The target is the DNA polymerase beta domain protein region from Tolumonas auensis.

Target sequence: MKTDEKYGLPIQVVEQLKHIFRSEPRISKVILFGSRAKGNYRNGSDIDLCIEANALTLFDLLKLSDVIEELYLPWKVDLVLMHTIDNPELLKHIQRVGLEFFSSVDEIDETL

Starting nanobody, numbered sequentially along its chain: QVQLVESGGGLVQAGGSLKVSCAASGRTSGRLNRAWFRQAPGKEREFVSGISRGGSTYYADSVKGRFTISRDNTKNTVSLQMDSLKPEDTAVYYCAAGFATLYFGGSSRNFLYWGQGTQVTVSS

In silico complex, binder last:
Amino acid sequence: MKTDEKYGLPIQVVEQLKHIFRSEPRISKVILFGSRAKGNYRNGSDIDLCIEANALTLFDLLKLSDVIEELYLPWKVDLVLMHTIDNPELLKHIQRVGLEFFSSVDEIDETL
Amino acid sequence: QVQLVESGGGLVQAGGSLKVSCAASGRTSGRLNRAWFRQAPGKEREFVSGISRGGSTYYADSVKGRFTISRDNTKNTVSLQMDSLKPEDTAVYYCAAGFATLYFGGSSRNFLYWGQGTQVTVSS
Repeated sequence: MKTDEKYGLPIQVVEQLKHIFRSEPRISKVILFGSRAKGNYRNGSDIDLCIEANALTLFDLLKLSDVIEELYLPWKVDLVLMHTIDNPELLKHIQRVGLEFFSSVDEIDETL
Repeated sequence: QVQLVESGGGLVQAGGSLKVSCAASGRTSGRLNRAWFRQAPGKEREFVSGISRGGSTYYADSVKGRFTISRDNTKNTVSLQMDSLKPEDTAVYYCAAGFATLYFGGSSRNFLYWGQGTQVTVSS
């Protein structure tokens, strides 16, 4: 059992990505989809993330992608804004297999 | 800040072949997923093929086995080799770029950068 992995990724990588999402308050949720959500990924498979952020534009998404690229991860991180998806097959896939990757509510510090 | 220029369109007989290319320039253009969409008169723009920045390729069912997408990172150019062309392939072919997923052909609204298009006409 690999307790230091999630979605087939080192937990450190998952936390690095979550830190980036935390720094953008307009993001309410991030949903993992694609092969890593289905469980049929290869080690080099992409990280496919759907961003729930009604106030973000595609230009904002580009800037977010640039920040992620500076982590120099061995996997590609592909993003999509939920509110811009007009492909019903993609929407059905995300609804059926999507896994919550990040939520702004769950990231609240509960200790003082 | 990214510019995309298509080339290579034209007129070809059914059963023939044609290659369209898309050159990209501008900051971050080499780090983007690339895709081809097409639009016939009176129809919705539809996904044709895509290639991720990591080299994974994607094809619409209607073109699988006939079209081949490739990427030359040194020239920052994506090409679509179209073989066994049919009159139904007649359309304006657009290249697109972004960090948008190519899963299920992605979503055209999620691509930030678009070319002006190149006409492909397949005569019967």

All structures and binding outcomes here were computed, and none was measured in an experiment.

The first mutant, Tyr103→Leu + Arg109→Glu in the binder's CDR3, ranked worse than the starting design. Tyr103 had rested against target Gly34 and His93 and hydrogen-bonded to the Ser35 backbone, while Arg109 lay against target Asp86. The mutant could not be placed reliably. A glutamate beside Asp86 may have been repelled, but the two mutations were not tested separately.

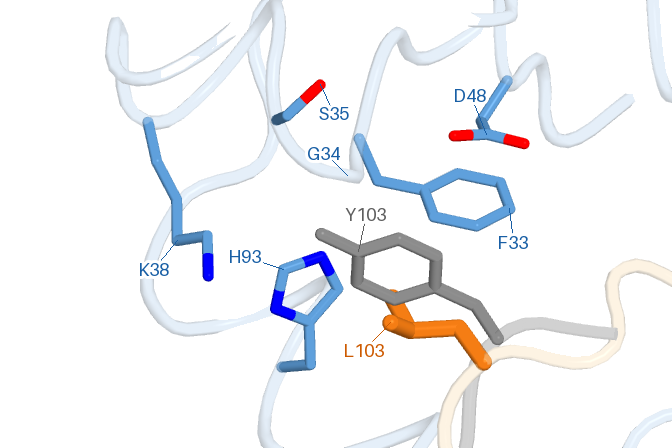
Tyr103→Leu near target Gly34, Ser35 and His93, with the old side chain gray, the new one orange and target residues blue. Only one of the repeated predictions is pictured each time, with dashes for its possible hydrogen bonds; the discussion ignores those that don't recur across predictions.

Arg27→Lys in CDR1 left predicted binding essentially unchanged. Neither side chain made a lasting contact with the target, and the positive charge was preserved. The starting design was retained.

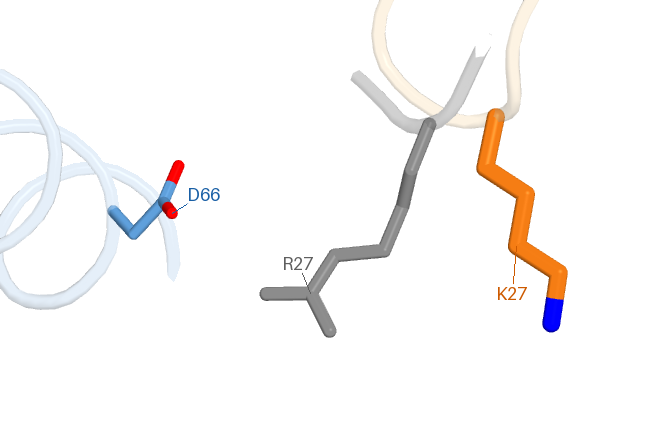
Arg27→Lys, shown with target Asp66.

Gly105→Arg in CDR3 was disfavored by the calculation. The glycine had only grazed target Asn87, and with arginine no dependable binding mode emerged. The loop may need glycine's small size or backbone freedom here.

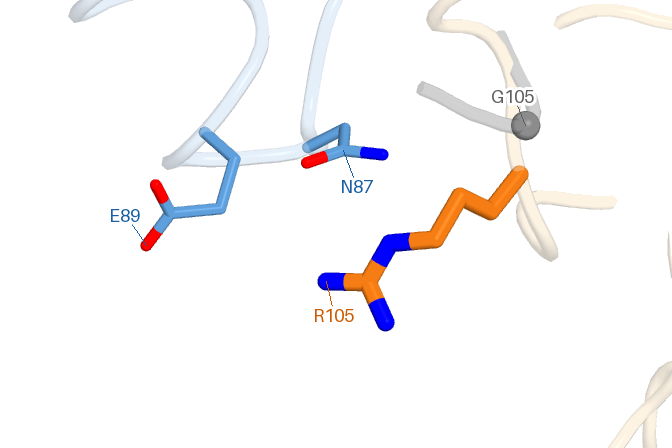
Gly105→Arg near target Asn87 and Glu89.

Phe99→Val in CDR3 improved predicted binding and became the best design so far. Phenylalanine had packed against Leu62 and Ser65 on a target helix. Valine met Leu61 and Ser65 and kept the main-chain hydrogen bond to target Leu79. Elsewhere, binder Ser107 gained contact with target Ile85, and binder Tyr103 lost its bond to target Ser35. A compact, branched side chain plausibly fitted better between the helix and the strand carrying Leu79.

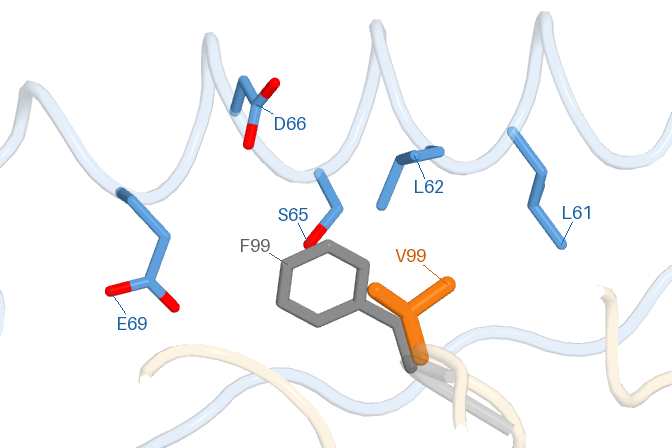
Phe99→Val beside target Leu61, Leu62 and Ser65.

Added to that design, Tyr103→Arg + Asn110→Gln ranked better, and both CDR3 mutations were carried forward. Arg103 stayed against target Gly34 but gave up His93. Gln110, one methylene longer than asparagine, reproduced its packing against target Val80 and its hydrogen bonds to Leu81 and Thr84. Binder Thr101 reached target Leu90, while binder Ser107 lost its contacts with target Ile85 and the Thor84 backbone. This mixed exchange did not clearly explain the gain or assign it to either mutation.

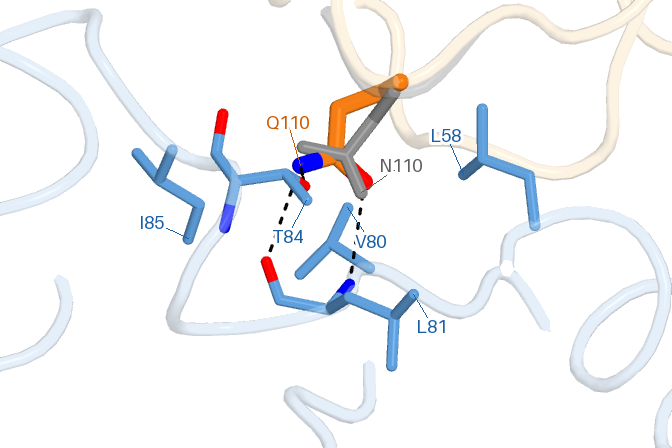
Asn110→Gln with target Val80, Leu81 and Thr84.

Arg103→Lys + Leu112→Met, both in CDR3, was predicted to bind worse. Lys103 formed salt bridges with target Asp46, Asp48 and Asp78, and Met112 covered the same target residues as leucine: Leu58, Phe59 and Leu62. However, binder Asn33 and Val99 lost their hydrogen bonds to target Asp78 and Leu79, and binder Thr101 left target Phe33. Drawing lysine into the acidic cluster may have disturbed its neighbors, although methionine could also have contributed.

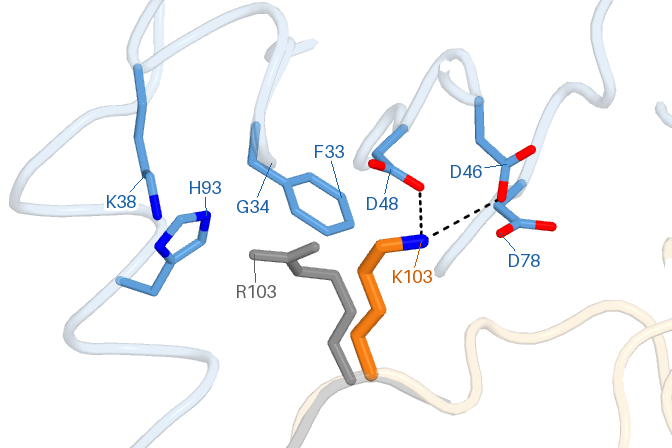
Arg103→Lys near target Asp46, Asp48 and Asp78.

With Leu112→Phe, the ranking stayed about level, and leucine was kept. The aromatic ring lay on the same target patch of Leu58, Phe59 and Leu62, suggesting that this surface accepted a larger hydrophobic group without rewarding it.

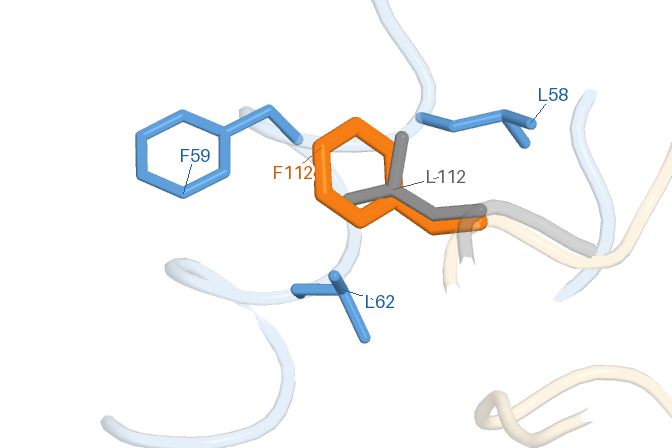
Leu112→Phe against target Leu58, Phe59 and Leu62.

Tyr113→Arg, at the end of CDR3, reduced predicted binding. Tyrosine had packed against target Leu62, which arginine scarcely reached. A flexible, charged side chain was probably a poor substitute for a ring on this nonpolar surface.

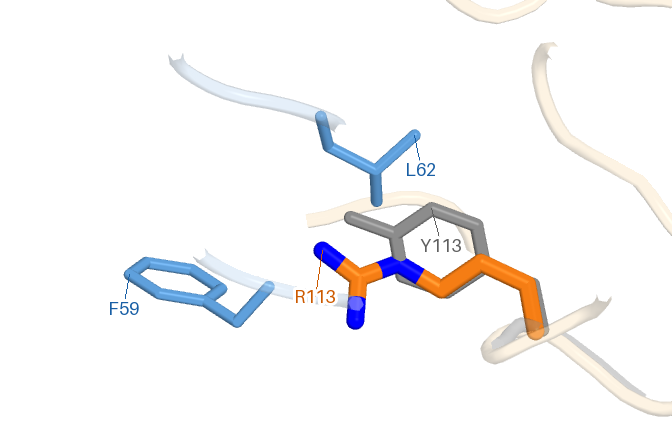
Tyr113→Arg with target Phe59 and Leu62.

The CDR3 pair Gly106→Asn + Tyr113→Val ranked far worse than the best design so far. The backbone hydrogen bond from position 106 to target Asn87 was lost, and Val113 no longer held target Leu62. Binder Thr101 also came away from target Val80 and Leu90, and binder Phe104 from target Glu89. Weakening two separate attachment points may have loosened much of the loop.

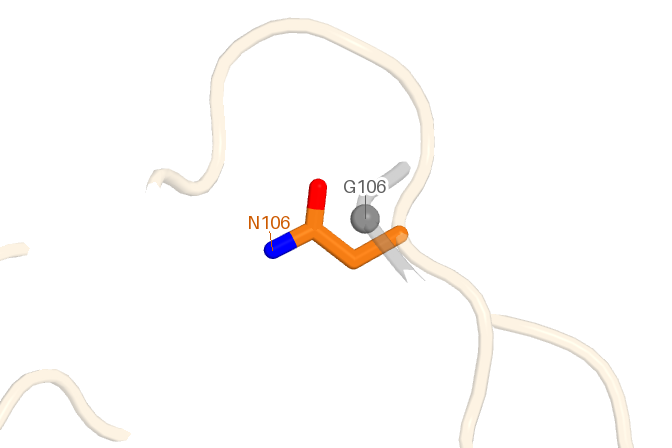
Gly106→Asn, with no target residue near enough to be drawn.

Ala100→Trp + Arg109→Glu, also in CDR3, was strongly disfavored. Alanine had made only glancing contact with target Leu79 and Val80, and Arg109 had rested on target Thr84 and Asp86. The mutant gave no trustworthy complex. Tryptophan may have been too bulky beside the target strand, and glutamate again risked repulsion from Asp86, so either could have been responsible.

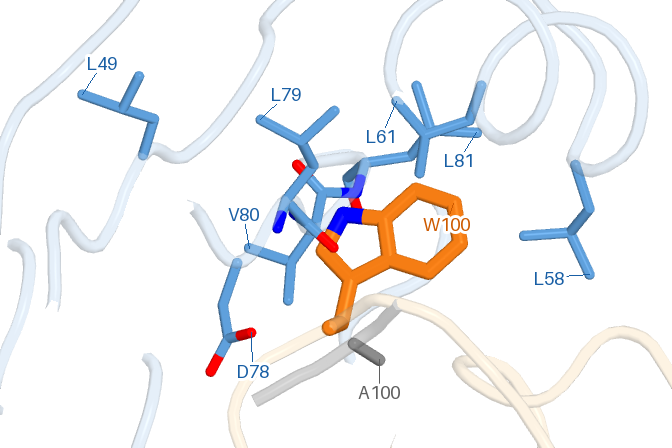
Ala100→Trp, laid onto the earlier design's pose, near target Leu79, Val80 and Leu81.

Predicted binding fell sharply with Thr101→Arg. This CDR3 threonine had nestled among target Phe33, Val80 and Leu90, and the mutant's placement was uncertain. A long, charged side chain likely could not be accommodated in that hydrophobic space.

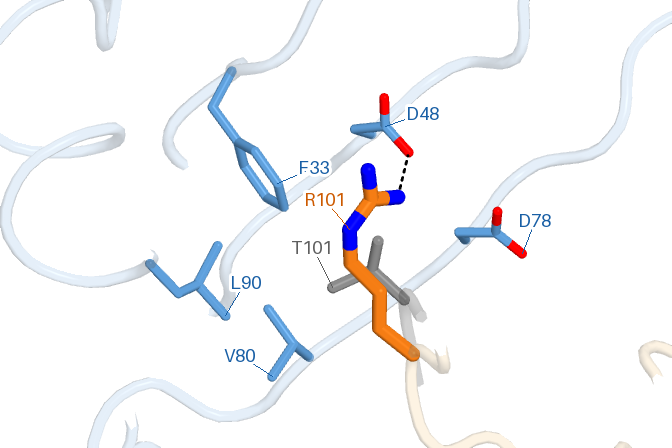
Thr101→Arg among target Phe33, Val80 and Leu90.

Asn33→Lys + Arg109→Met, in CDR1 and CDR3, was predicted to bind far worse. Lys33 replaced a hydrogen bond to target Asp78 with a salt bridge, and Met109 kept the packing on target Thr84 and Asp86. Meanwhile, binder Arg53 lost its own salt bridge to Asp78 and its contacts with target Lys76 and Val77. Lysine may have displaced the like-charged Arg53, though removing the positive charge near Asp86 could also have mattered.

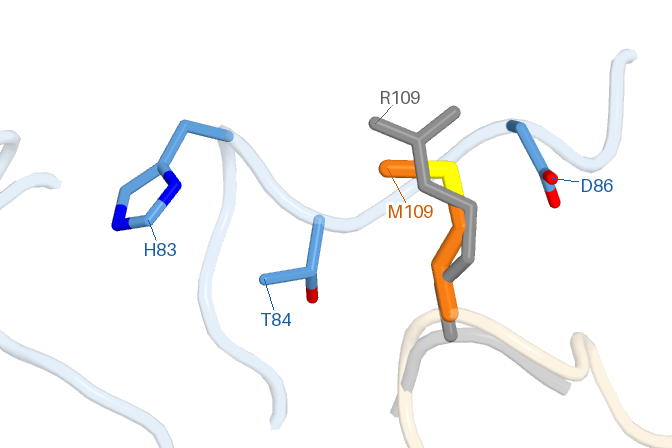
Arg109→Met beside target His83, Thr84 and Asp86.

Arg53→Lys in CDR2 was favored by the calculation and became the best design so far. Lysine kept the hydrogen bond to the target Val77 backbone but paired with Glu69 instead of Asp78, and no longer packed on Lys76. Binder Val99 traded its main-chain bond to target Leu79 for packing, binder Arg109 gained a bond to the target His83 backbone, and binder Thr101 lost target Phe33 and Leu90. The shorter cation may have suited Glu69, but several contacts moved together.

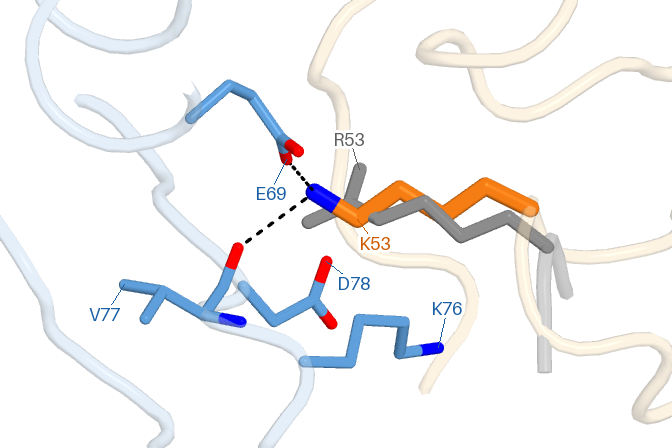
Arg53→Lys with target Glu69, Lys76, Val77 and Asp78.

Asn33→Asp + Arg103→Met improved predicted binding, and both mutations were kept. By this stage Asn33 only brushed target Asp78, and Arg103 lay on target Phe33 with a salt bridge to Asp48. Methionine kept just the Phe33 contact, a natural match for a nonpolar side chain, and binder Arg109 gained packing on target Asp86. Asp33 put a negative charge near Asp78, which would normally be unfavorable. The contacts therefore did not readily explain the gain, and neither mutation could be credited alone.

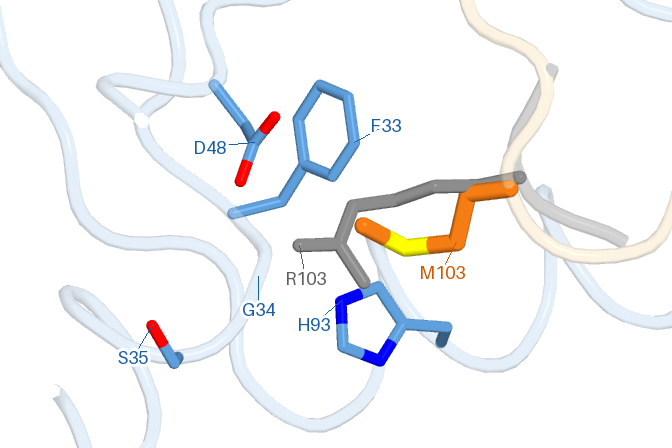
Arg103→Met near target Phe33 and Asp48.

Phe111→Tyr in CDR3 ranked worse. Both rings made only marginal contact with target Leu58, so the interface offered no clear reason for the cost of the added hydroxyl.

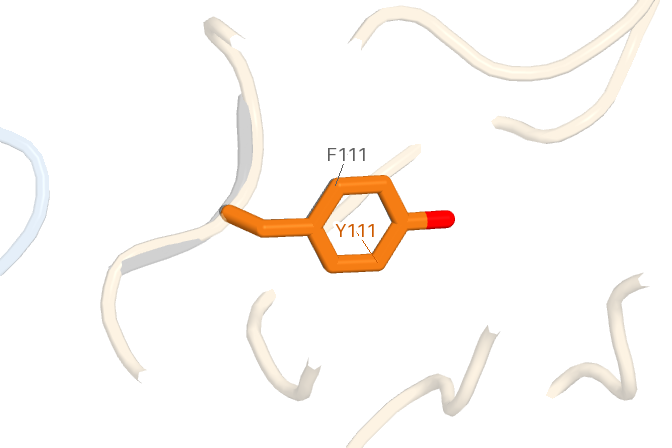
Phe111→Tyr, with no target residue close enough to show.

Leu112→Thr greatly reduced predicted binding. Leucine had packed against target Leu58 and Phe59, whereas threonine held no stable contact and the binder shifted on the target. Together with the tolerance of phenylalanine, this suggested that position 112 needed a sizeable hydrophobic anchor.

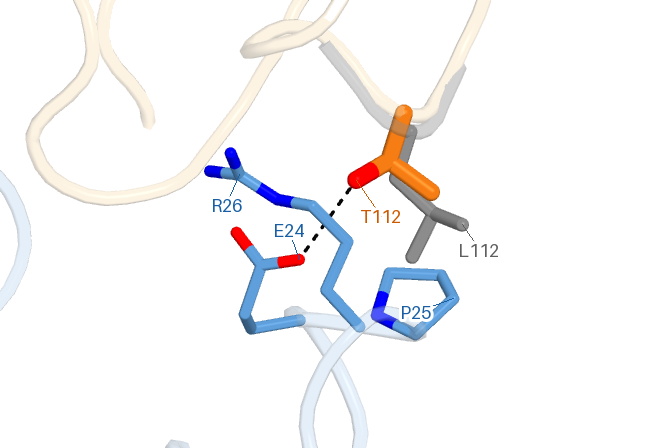
Leu112→Thr, with the old binder laid onto the new pose, near target Glu24, Pro25 and Arg26.

The calculation strongly disfavored Gly105→Ser. Glycine again lay only lightly against target Asn87, and the mutant had no reliable docking position. Since both a small and a large replacement fared poorly, a backbone shape that depended on glycine seemed a likely explanation.

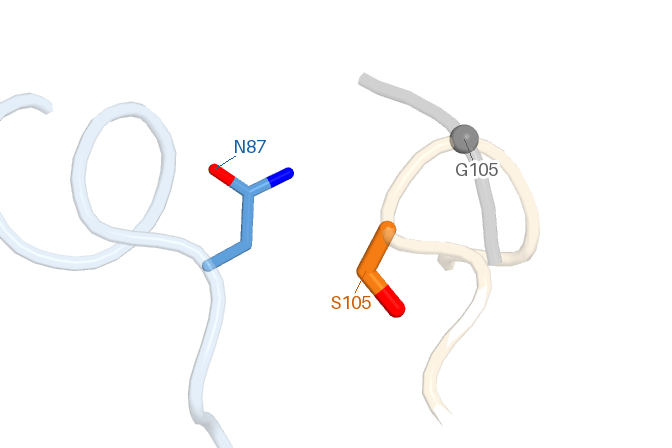
Gly105→Ser next to target Asn87.

Leu32→Phe in CDR1 made no appreciable difference to predicted binding and was not adopted. The ring packed against target Leu62, which leucine had hardly reached. Binder Arg31 also met Leu62, and binder Lys53 gained a hydrogen bond to target Ser65, yet these added contacts did not lift the ranking.

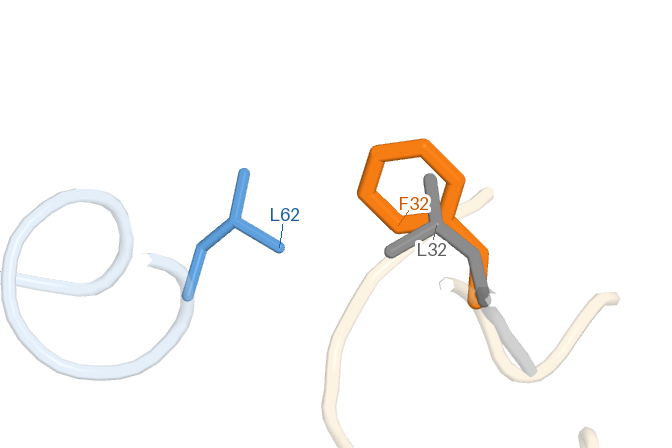
Leu32→Phe beside target Leu62.

The best design overall carried Asn33→Asp + Arg53→Lys + Phe99→Val + Tyr103→Met + Asn110→Gln. It ranked far better than the start, and its interface was predicted with confidence.

Final sequence: QVQLVESGGGLVQAGGSLKVSCAASGRTSGRLDRAWFRQAPGKEREFVSGISKGGSTYYADSVKGRFTISRDNTKNTVSLQMDSLKPEDTAVYYCAAGVATLMFGGSSRQFLYWGQGTQVTVSS

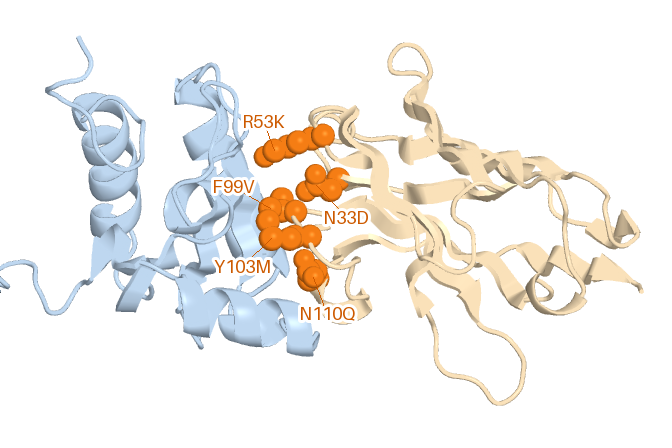
The whole final complex, with the target pale blue, the binder pale orange and the side chains that differ from the start as orange spheres.

The predictions favored a binder that laid CDR3 across the target's hydrophobic surfaces. On the target helix spanning Leu58 to Ser65, they preferred a compact valine at binder position 99, leucine or phenylalanine at 112, and tyrosine at 113. Binder Thr101 and Gln110 covered target Val80, and binder Met103 met target Phe33, although the choices at 103 and 110 were only tested in pairs. Binder Phe104, never varied, lay against target Glu89, Leu90 and His93. Polar contacts completed the site, with binder Lys53 pairing with target Glu69, and binder Ser107 and Arg109 engaging target Asp86.

The calculations also favored keeping glycine at binder position 105 and phenylalanine at 111, and avoiding arginine at 101 or 113 and a small polar residue at 112. Tryptophan at 100, asparagine at 106, lysine at 33 and loss of Arg109 were disfavored too, but only on the evidence of double mutants. Extra salt bridges to the target's acidic cluster did not reliably improve predicted binding, whereas well-fitted nonpolar side chains were repeatedly worth preserving.